Scientist: The target is glutathione gamma-glutamylcysteinyltransferase from Cyanophyceae: MKDFDNIQLAEFQQPIRCCNVTALAYAMTSLGFTATVDDIFYVTKLPIASVLDDGMTLAETYDTCVKYVENANLPLTVNLEYFDNPSMTMEKFTDIVEKAVVDANDIHILNFNTKIAHNNPNLEGGHFSLLADYNPSSQEIMIADTNPKRYTRFWKCPIDRMYKACVDKDSACDRSRGMIILQKASLN

The starting nanobody, numbered sequentially along its chain, is: EVQLVESGGGLVQPGRSLTLSCAASGFTVSNVAAGWYRQAPGKQRELVAAIIGERTEYADSVKGRFTISRDNAKNSIYLQMNSLRPEDTALYYCAAVVDVGGVSGKYWGQGTQVTVSS

Structure prediction before any mutation:
Amino acid sequence: MKDFDNIQLAEFQQPIRCCNVTALAYAMTSLGFTATVDDIFYVTKLPIASVLDDGMTLAETYDTCVKYVENANLPLTVNLEYFDNPSMTMEKFTDIVEKAVVDANDIHILNFNTKIAHNNPNLEGGHFSLLADYNPSSQEIMIADTNPKRYTRFWKCPIDRMYKACVDKDSACDRSRGMIILQKASLN
Amino acid sequence: EVQLVESGGGLVQPGRSLTLSCAASGFTVSNVAAGWYRQAPGKQRELVAAIIGERTEYADSVKGRFTISRDNAKNSIYLQMNSLRPEDTALYYCAAVVDVGGVSGKYWGQGTQVTVSS
């Protein structure tokens, strides 16, 4: 399981409903580059409208991440993976998850449909949270949530359900959802 | 219950000033993203001013004339509108993104009318 237990969620839990920006800050902090939500806004000059208008797609969140890494001069690579990419099969996703959860230098931010991920028809919209763990015996992933008031800090999801939640089309951009991958280079 | 209540609108002459107020209840304004929107007849609602923490942003059409502010003690958001023009005539809405019962949502006031006319 990723070492998110050392991150004080209350210190990141502002009444600001920016699950994507919160996920970026958690990811960078877990990689040893302490960042707050305010740091993300300041360094990237992210428009406040992006919070107010419910308008940040996976692509826009990725662009914000890249901008932060560049402007803060961090030794991180940032990649974007859409689940409508033909090579992103259930098997490929499982392989990615298995490798990611044992590598402390590799953080995956998942963007998913909440109704599908939680199997709850009363939920709406997309969400961003961190891949924390995977149990191959139960085939369940563990999510470290960016909003502990709405969900438990850690919650489980069958990996095939999370896959479907990421394949789901985001009406805001006519693409699937997906993930942002931050990697810190291993030094020799 | 989350509520946002705007006040301070009215009829004013061009070049004059108004202050709009947005009183919030059911949440604290100190740590939320909030903004003022306006909608002129037949037009789309547009964001004119926004605030998060200490950071403010403005639409180009109002920069230098409008100022958004927050008073945490009064749990209120304000819009100071100076050098008003006829094109500023609109229904003005306050909005905030608030967590209610663990669900993040955007909440709107009912709006306050600003009319700038000779």

Colleague: Every structure and effect on binding here is computed rather than measured, reflecting how a prediction model judges the interface.

Scientist: What happens with Gly35Lys, Ile51Met, Val98Ile and Gly102Ala in the binder?

Colleague: The original residues only graze the target, at Leu52, Ile48, Arg17 and the Asn147/Arg150 pair, respectively. The calculation strongly disfavors this variant, and no reliable pose emerges. Lysine may fit poorly beside the target's hydrophobic Leu52, but no mutation is isolated.

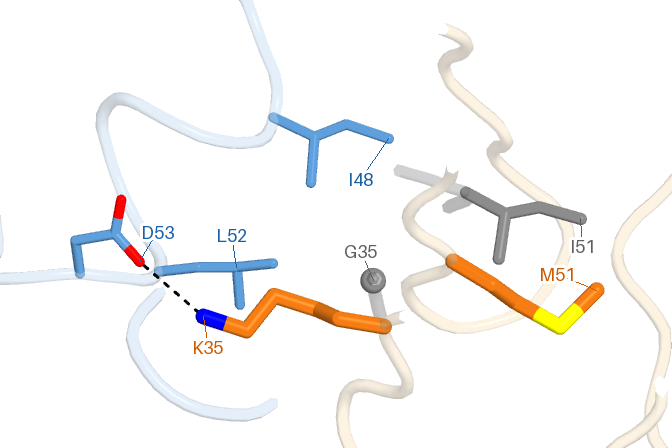
Gly35Lys and Ile51Met near target Ile48, Leu52 and Asp53, with old side chains gray, new ones orange and target residues blue. Throughout, dashed lines are the polar contacts of just the one model drawn; the text follows the consensus of the predictions, so the two can differ.

Scientist: What about Thr56Ser in CDR2?

Colleague: Thr56 brushes target Ile48. The prediction is essentially unchanged, so the starting design remains the current lead. Serine keeps that marginal contact, suggesting threonine's methyl group contributes little.

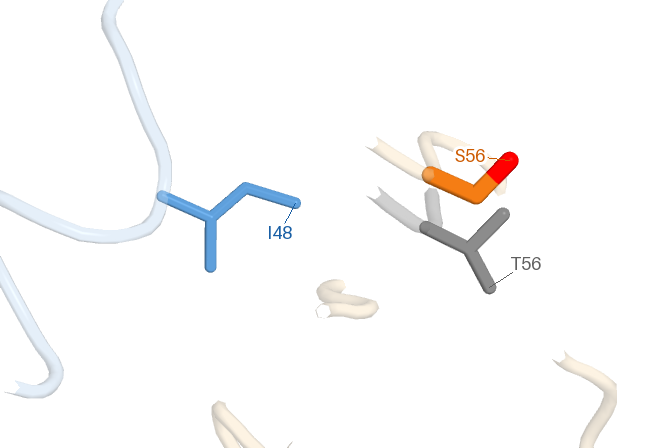
Thr56Ser beside target Ile48.

Scientist: And Asn31Leu with Ala33His, in CDR1?

Colleague: Asn31 rests on target Pro15 and shares a backbone hydrogen bond with Ile16, while Ala33 sits against target Val51 and Leu52. The pair is heavily disfavored, with no dependable pose. Histidine may be too large for alanine's space, though either mutation could be responsible.

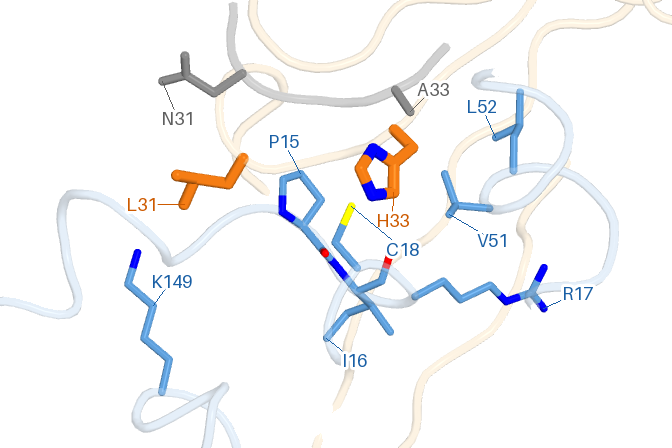
Ala33His and Asn31Leu near target Pro15, Ile16, Val51 and Leu52.

Scientist: How do Val32Asp, Ala50Met, Glu57Leu and Val103Glu fare together?

Colleague: Val32 grazes target Pro15, Ala50 meets Ile48, and Val103 meets Arg150. Glu57 lies against target Pro47 and Ile48, hydrogen-bonding to the latter's backbone. The calculation strongly disfavors the set and cannot place the binder confidently. Leucine's side chain cannot make that bond, which is one possible cost.

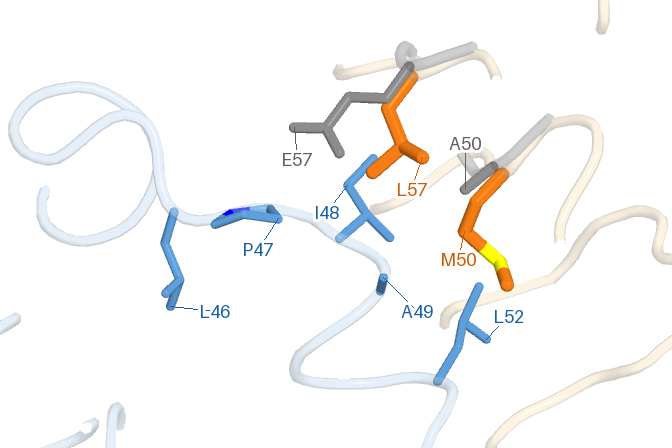
Glu57Leu and Ala50Met, overlaid on the earlier pose, near target Pro47, Ile48 and Ala49.

Scientist: What does Gly102Glu do in CDR3?

Colleague: Gly102 just reaches target Asn147 and Arg150. The result is neutral. Glutamate finds no steady partner, so its charge probably goes unused. Elsewhere, binder Asp99 gains contact with target Ile16, while Asn31 loses target Pro15 and Ile52 loses target Phe41.

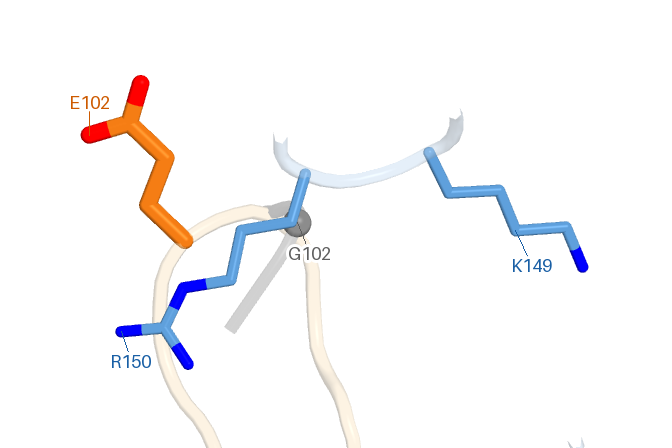
Gly102Glu near target Lys149 and Arg150.

Scientist: And Asp99Ile, in the same loop?

Colleague: Asp99 leans on target Arg17. The calculation has no real preference. Isoleucine meets target Ile16 and Asn147 instead, and binder Ala33 loses target Val51, which looks like an even trade.

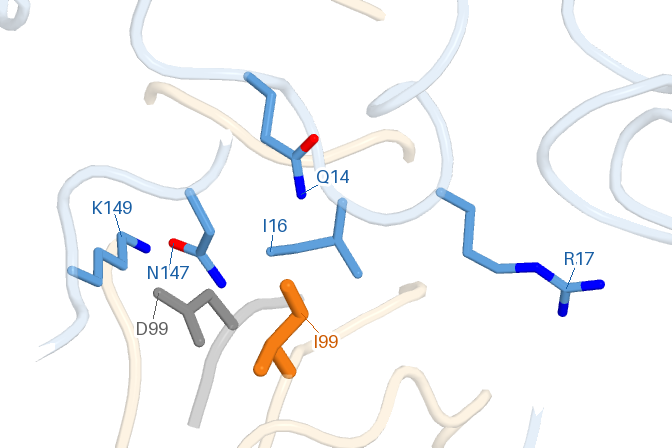
Asp99Ile near target Ile16, Arg17 and Asn147.

Scientist: What about Ala50Met with Glu57Trp?

Colleague: Both original residues contact target Ile48, with Glu57 also touching Pro47 and supplying its hydrogen bond. This variant is strongly disfavored and has no trustworthy pose. Two larger side chains may crowd that patch.

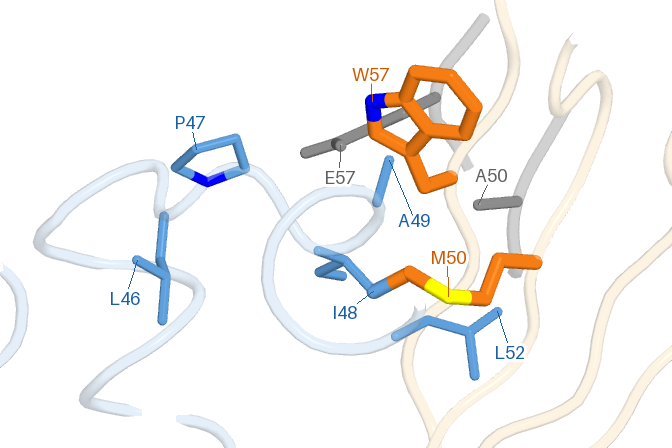
Glu57Trp and Ala50Met near target Pro47, Ile48 and Ala49.

Scientist: And Asn31Val alone?

Colleague: Asn31 has its contact with target Pro15 and its backbone bond to Ile16. The mutation is neither favored nor disfavored. Valine only skims Pro15 and the bond disappears, so those contacts seem dispensable.

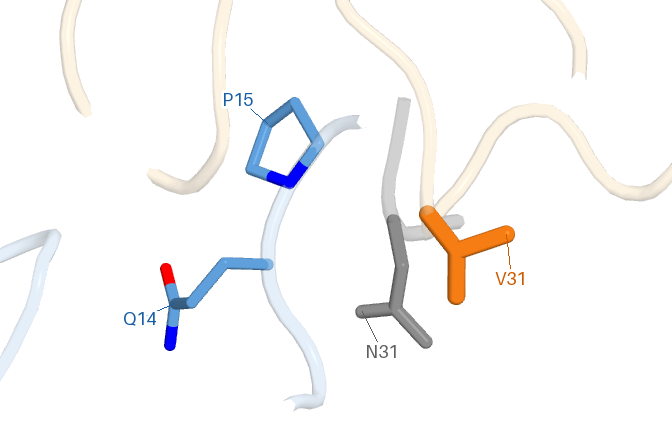
Asn31Val near target Gln14 and Pro15.

Scientist: How about Arg55Val in CDR2?

Colleague: Arg55 hydrogen-bonds to the backbone of target Phe41 and Leu46. The calculation favors this variant, which becomes the current lead. Valine nestles against target Asp38, Phe41, Tyr42 and Ile48. Binder Glu54 gains a backbone hydrogen bond to target Tyr42, and Asp99 reaches target Ile16, although Asn31 leaves target Pro15. A compact nonpolar group probably suits this largely hydrophobic patch better than a flexible, charged one.

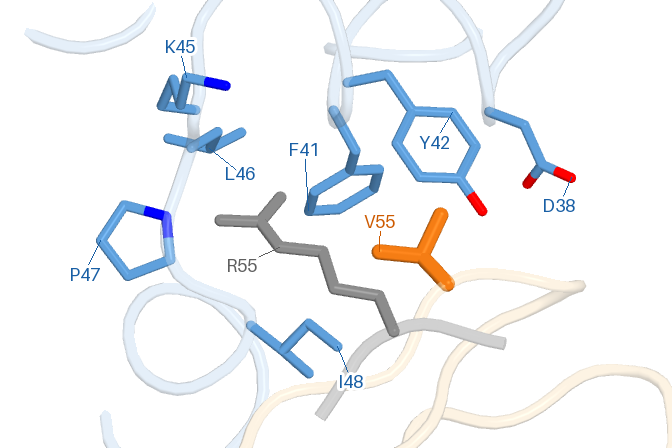
Arg55Val near target Asp38, Phe41, Tyr42, Leu46 and Ile48.

Scientist: On that background, what does Gly35Ile do?

Colleague: Gly35, in CDR1, scarcely reaches target Leu52. The mutation is disfavored. Isoleucine does press against Leu52, but binder Tyr37 loses packing against target Asp53, and Glu54 and Val55 lose target Tyr42. The added bulk may shift the binder.

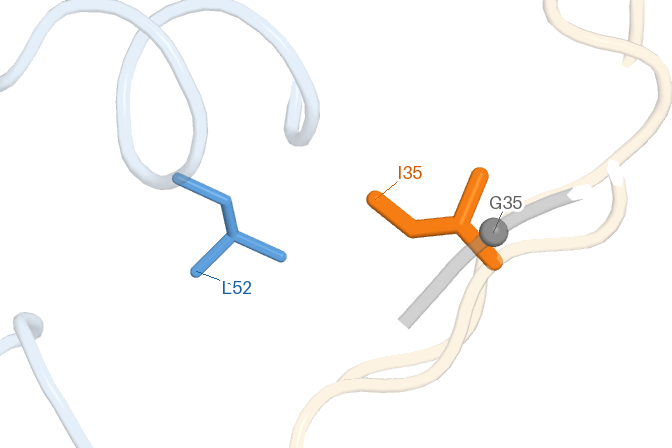
Gly35Ile beside target Leu52.

Scientist: And Asn31Tyr with Glu57Trp?

Colleague: Asn31 now hydrogen-bonds to target Gln13, while Glu57 holds Pro47 and Ile48. The calculation disfavors the pair. Tyrosine rests on target Gln13 and tryptophan on Ile48 and Ala49, without either original hydrogen bond. Binder Ile52 gains target Val51, but Glu54 and Val55 lose target Tyr42, and Val97 loses target Leu52. Aromatic packing apparently fails to repay those losses.

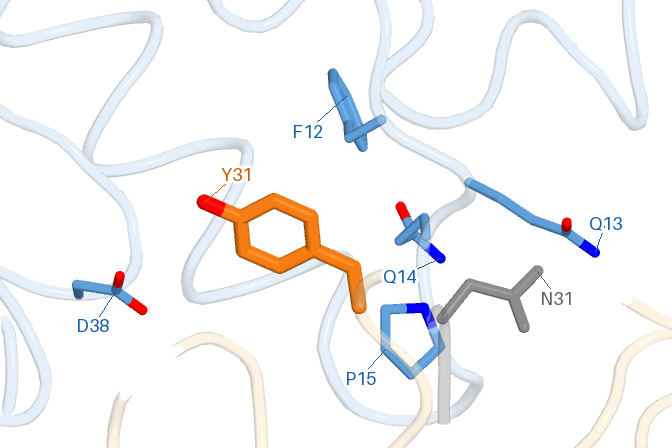
Asn31Tyr near target Gln13, Gln14 and Pro15.

Scientist: What about Ile52Asn in the binder's CDR2?

Colleague: Ile52 sits among target Pro15, Phe41 and Ile48. This single mutation is strongly disfavored, leaving no reliable pose. A polar amide probably cannot replace the hydrophobic packing there.

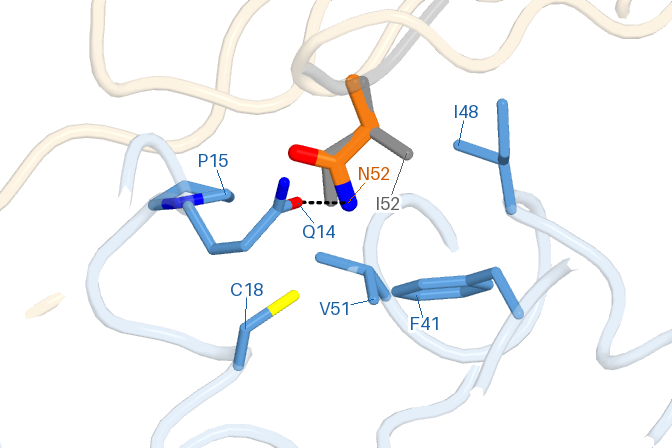
Ile52Asn near target Pro15, Phe41 and Ile48.

Scientist: And Gly53Leu with Lys106Leu?

Colleague: Gly53, in CDR2, grazes target Asp38. Lys106, in CDR3, forms a salt bridge with target Asp53 and hydrogen-bonds to the backbone of target Leu52. The calculation favors the pair, and both join the current lead.

Binder Leu53 covers target Pro15, Val37 and Asp38, whereas Leu106 merely brushes target Arg17 and Leu52. Binder Ser104 gains a hydrogen bond to target Arg17, and Tyr37 loses target Asp53. The new packing plausibly outweighs the lost polar contacts, though neither mutation is tested alone.

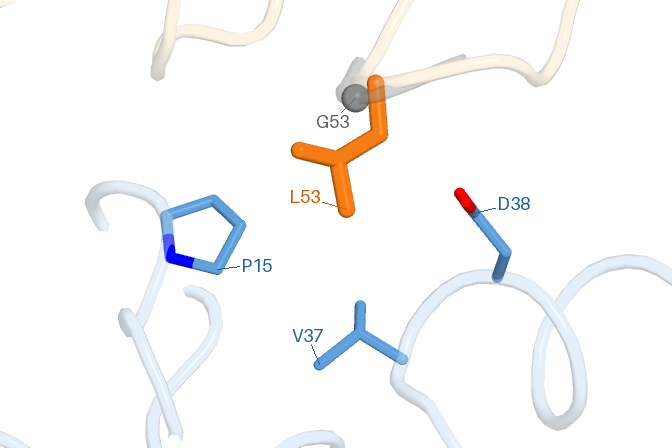
Gly53Leu near target Pro15, Val37 and Asp38.

Scientist: What about Ile51Thr, Glu57Met, Gly102Lys and Leu106Phe?

Colleague: Ile51 skims target Ile48, Glu57 bonds to that residue's backbone, Gly102 now has a backbone hydrogen bond to target Arg150, and Leu106 brushes target Arg17 and Leu52. The combination is heavily disfavored. Thr51 and Lys102 retain the old contacts, and Phe106 settles against target Leu52. Met57 touches target Leu46, Pro47 and Ile48 but lacks the hydrogen bond, a possible cause among several.

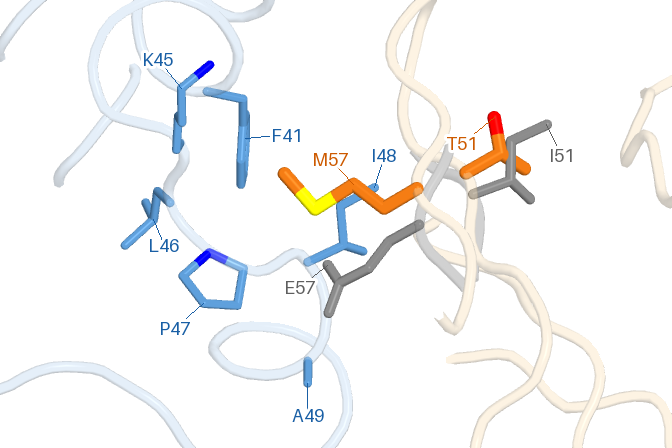
Glu57Met and Ile51Thr near target Leu46, Pro47 and Ile48.

Scientist: And Gly102Leu alone?

Colleague: Gly102 has that backbone bond to target Arg150. The calculation comes out about level, so the current lead stands. Leucine exchanges the bond for packing against target Asn122, Leu123 and Arg150, apparently of similar value.

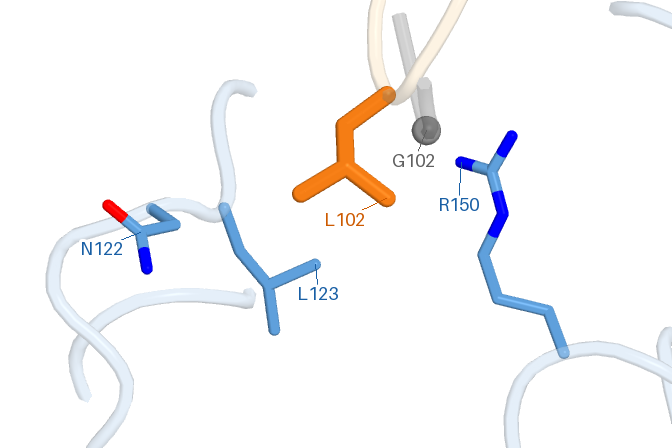
Gly102Leu near target Asn122, Leu123 and Arg150.

Scientist: How do Ala34Ser, Ile52Leu, Glu54Arg and Val55Tyr fare?

Colleague: Ala34 grazes target Leu52, and Ile52 meets target Pro15, Phe41 and Ile48. Glu54 has backbone hydrogen bonds to target Asp38 and Tyr42, and Val55 touches both, plus Phe41 and Ile48. The set is disfavored.

Binder Ser34 and Leu52 keep the old contacts, but Arg54 loses both bonds. Tyr55 bonds to target Asp38's backbone while giving up Ile48. The larger residues may seat CDR2 less well.

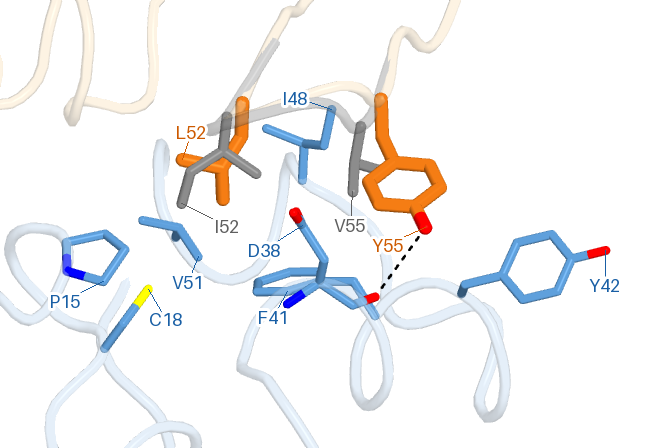
Ile52Leu and Val55Tyr near target Pro15, Asp38, Phe41, Tyr42 and Ile48.

Scientist: And Val32Ile, Ala34Ser, Asp99Glu and Ser104Asp?

Colleague: Val32 and Ala34 lightly touch target Ile16 and Leu52, respectively. Asp99 rests on target Ile16, and Ser104 hydrogen-bonds to Arg17. This variant is favored by the calculation and becomes the current lead.

Ile32, Glu99 and Asp104 all lie against target Ile16, while Ser34 stays marginal. Glu99 forms a salt bridge with target Arg150, and Asp104 another with target Arg17. Charge pairing and closer packing probably help, though no single mutation can take the credit.

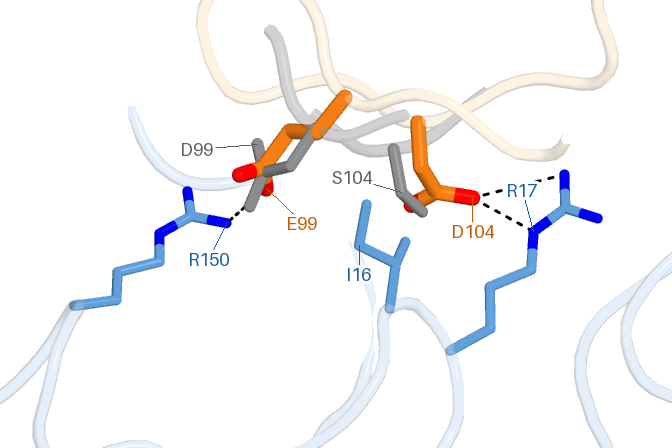
Ser104Asp and Asp99Glu near target Ile16, Arg17 and Arg150.

Scientist: Which design is best overall?

Colleague: That one, carrying Val32Ile, Ala34Ser, Gly53Leu, Arg55Val, Asp99Glu, Ser104Asp and Lys106Leu. It is strongly favored over the start, with moderate confidence in its predicted interface. Its sequence is: EVQLVESGGGLVQPGRSLTLSCAASGFTVSNIASGWYRQAPGKQRELVAAIILEVTEYADSVKGRFTISRDNAKNSIYLQMNSLRPEDTALYYCAAVVEVGGVDGLYWGQGTQVTVSS

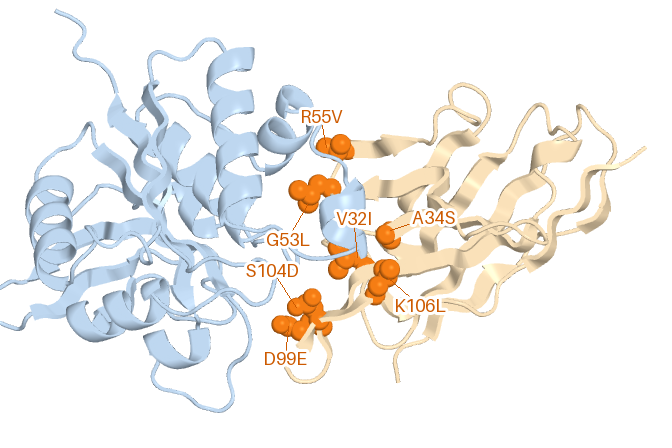
The final complex, with the target pale blue, the binder pale orange and side chains that differ from the start as orange spheres.

Scientist: So what does this target want from a binder?

Colleague: The predictions favor aliphatic CDR2 side chains, Ile52, Leu53 and Val55, over target Pro15, Val37, Phe41 and Ile48. They also favor keeping binder Glu57, which bonds to target Ile48's backbone. Every variant replacing it is disfavored, though each carries other mutations too. As a group, Ile32 against target Ile16 and acidic CDR3 residues at 99 and 104, facing target Arg150 and Arg17, are favored.

Binder positions 31, 56 and 102 tolerate the single mutations tried, without predicted gain. The calculations argue against a polar residue like asparagine at binder position 52, against bulk at 35 and, less certainly, against enlarging Ala33 or Ala50.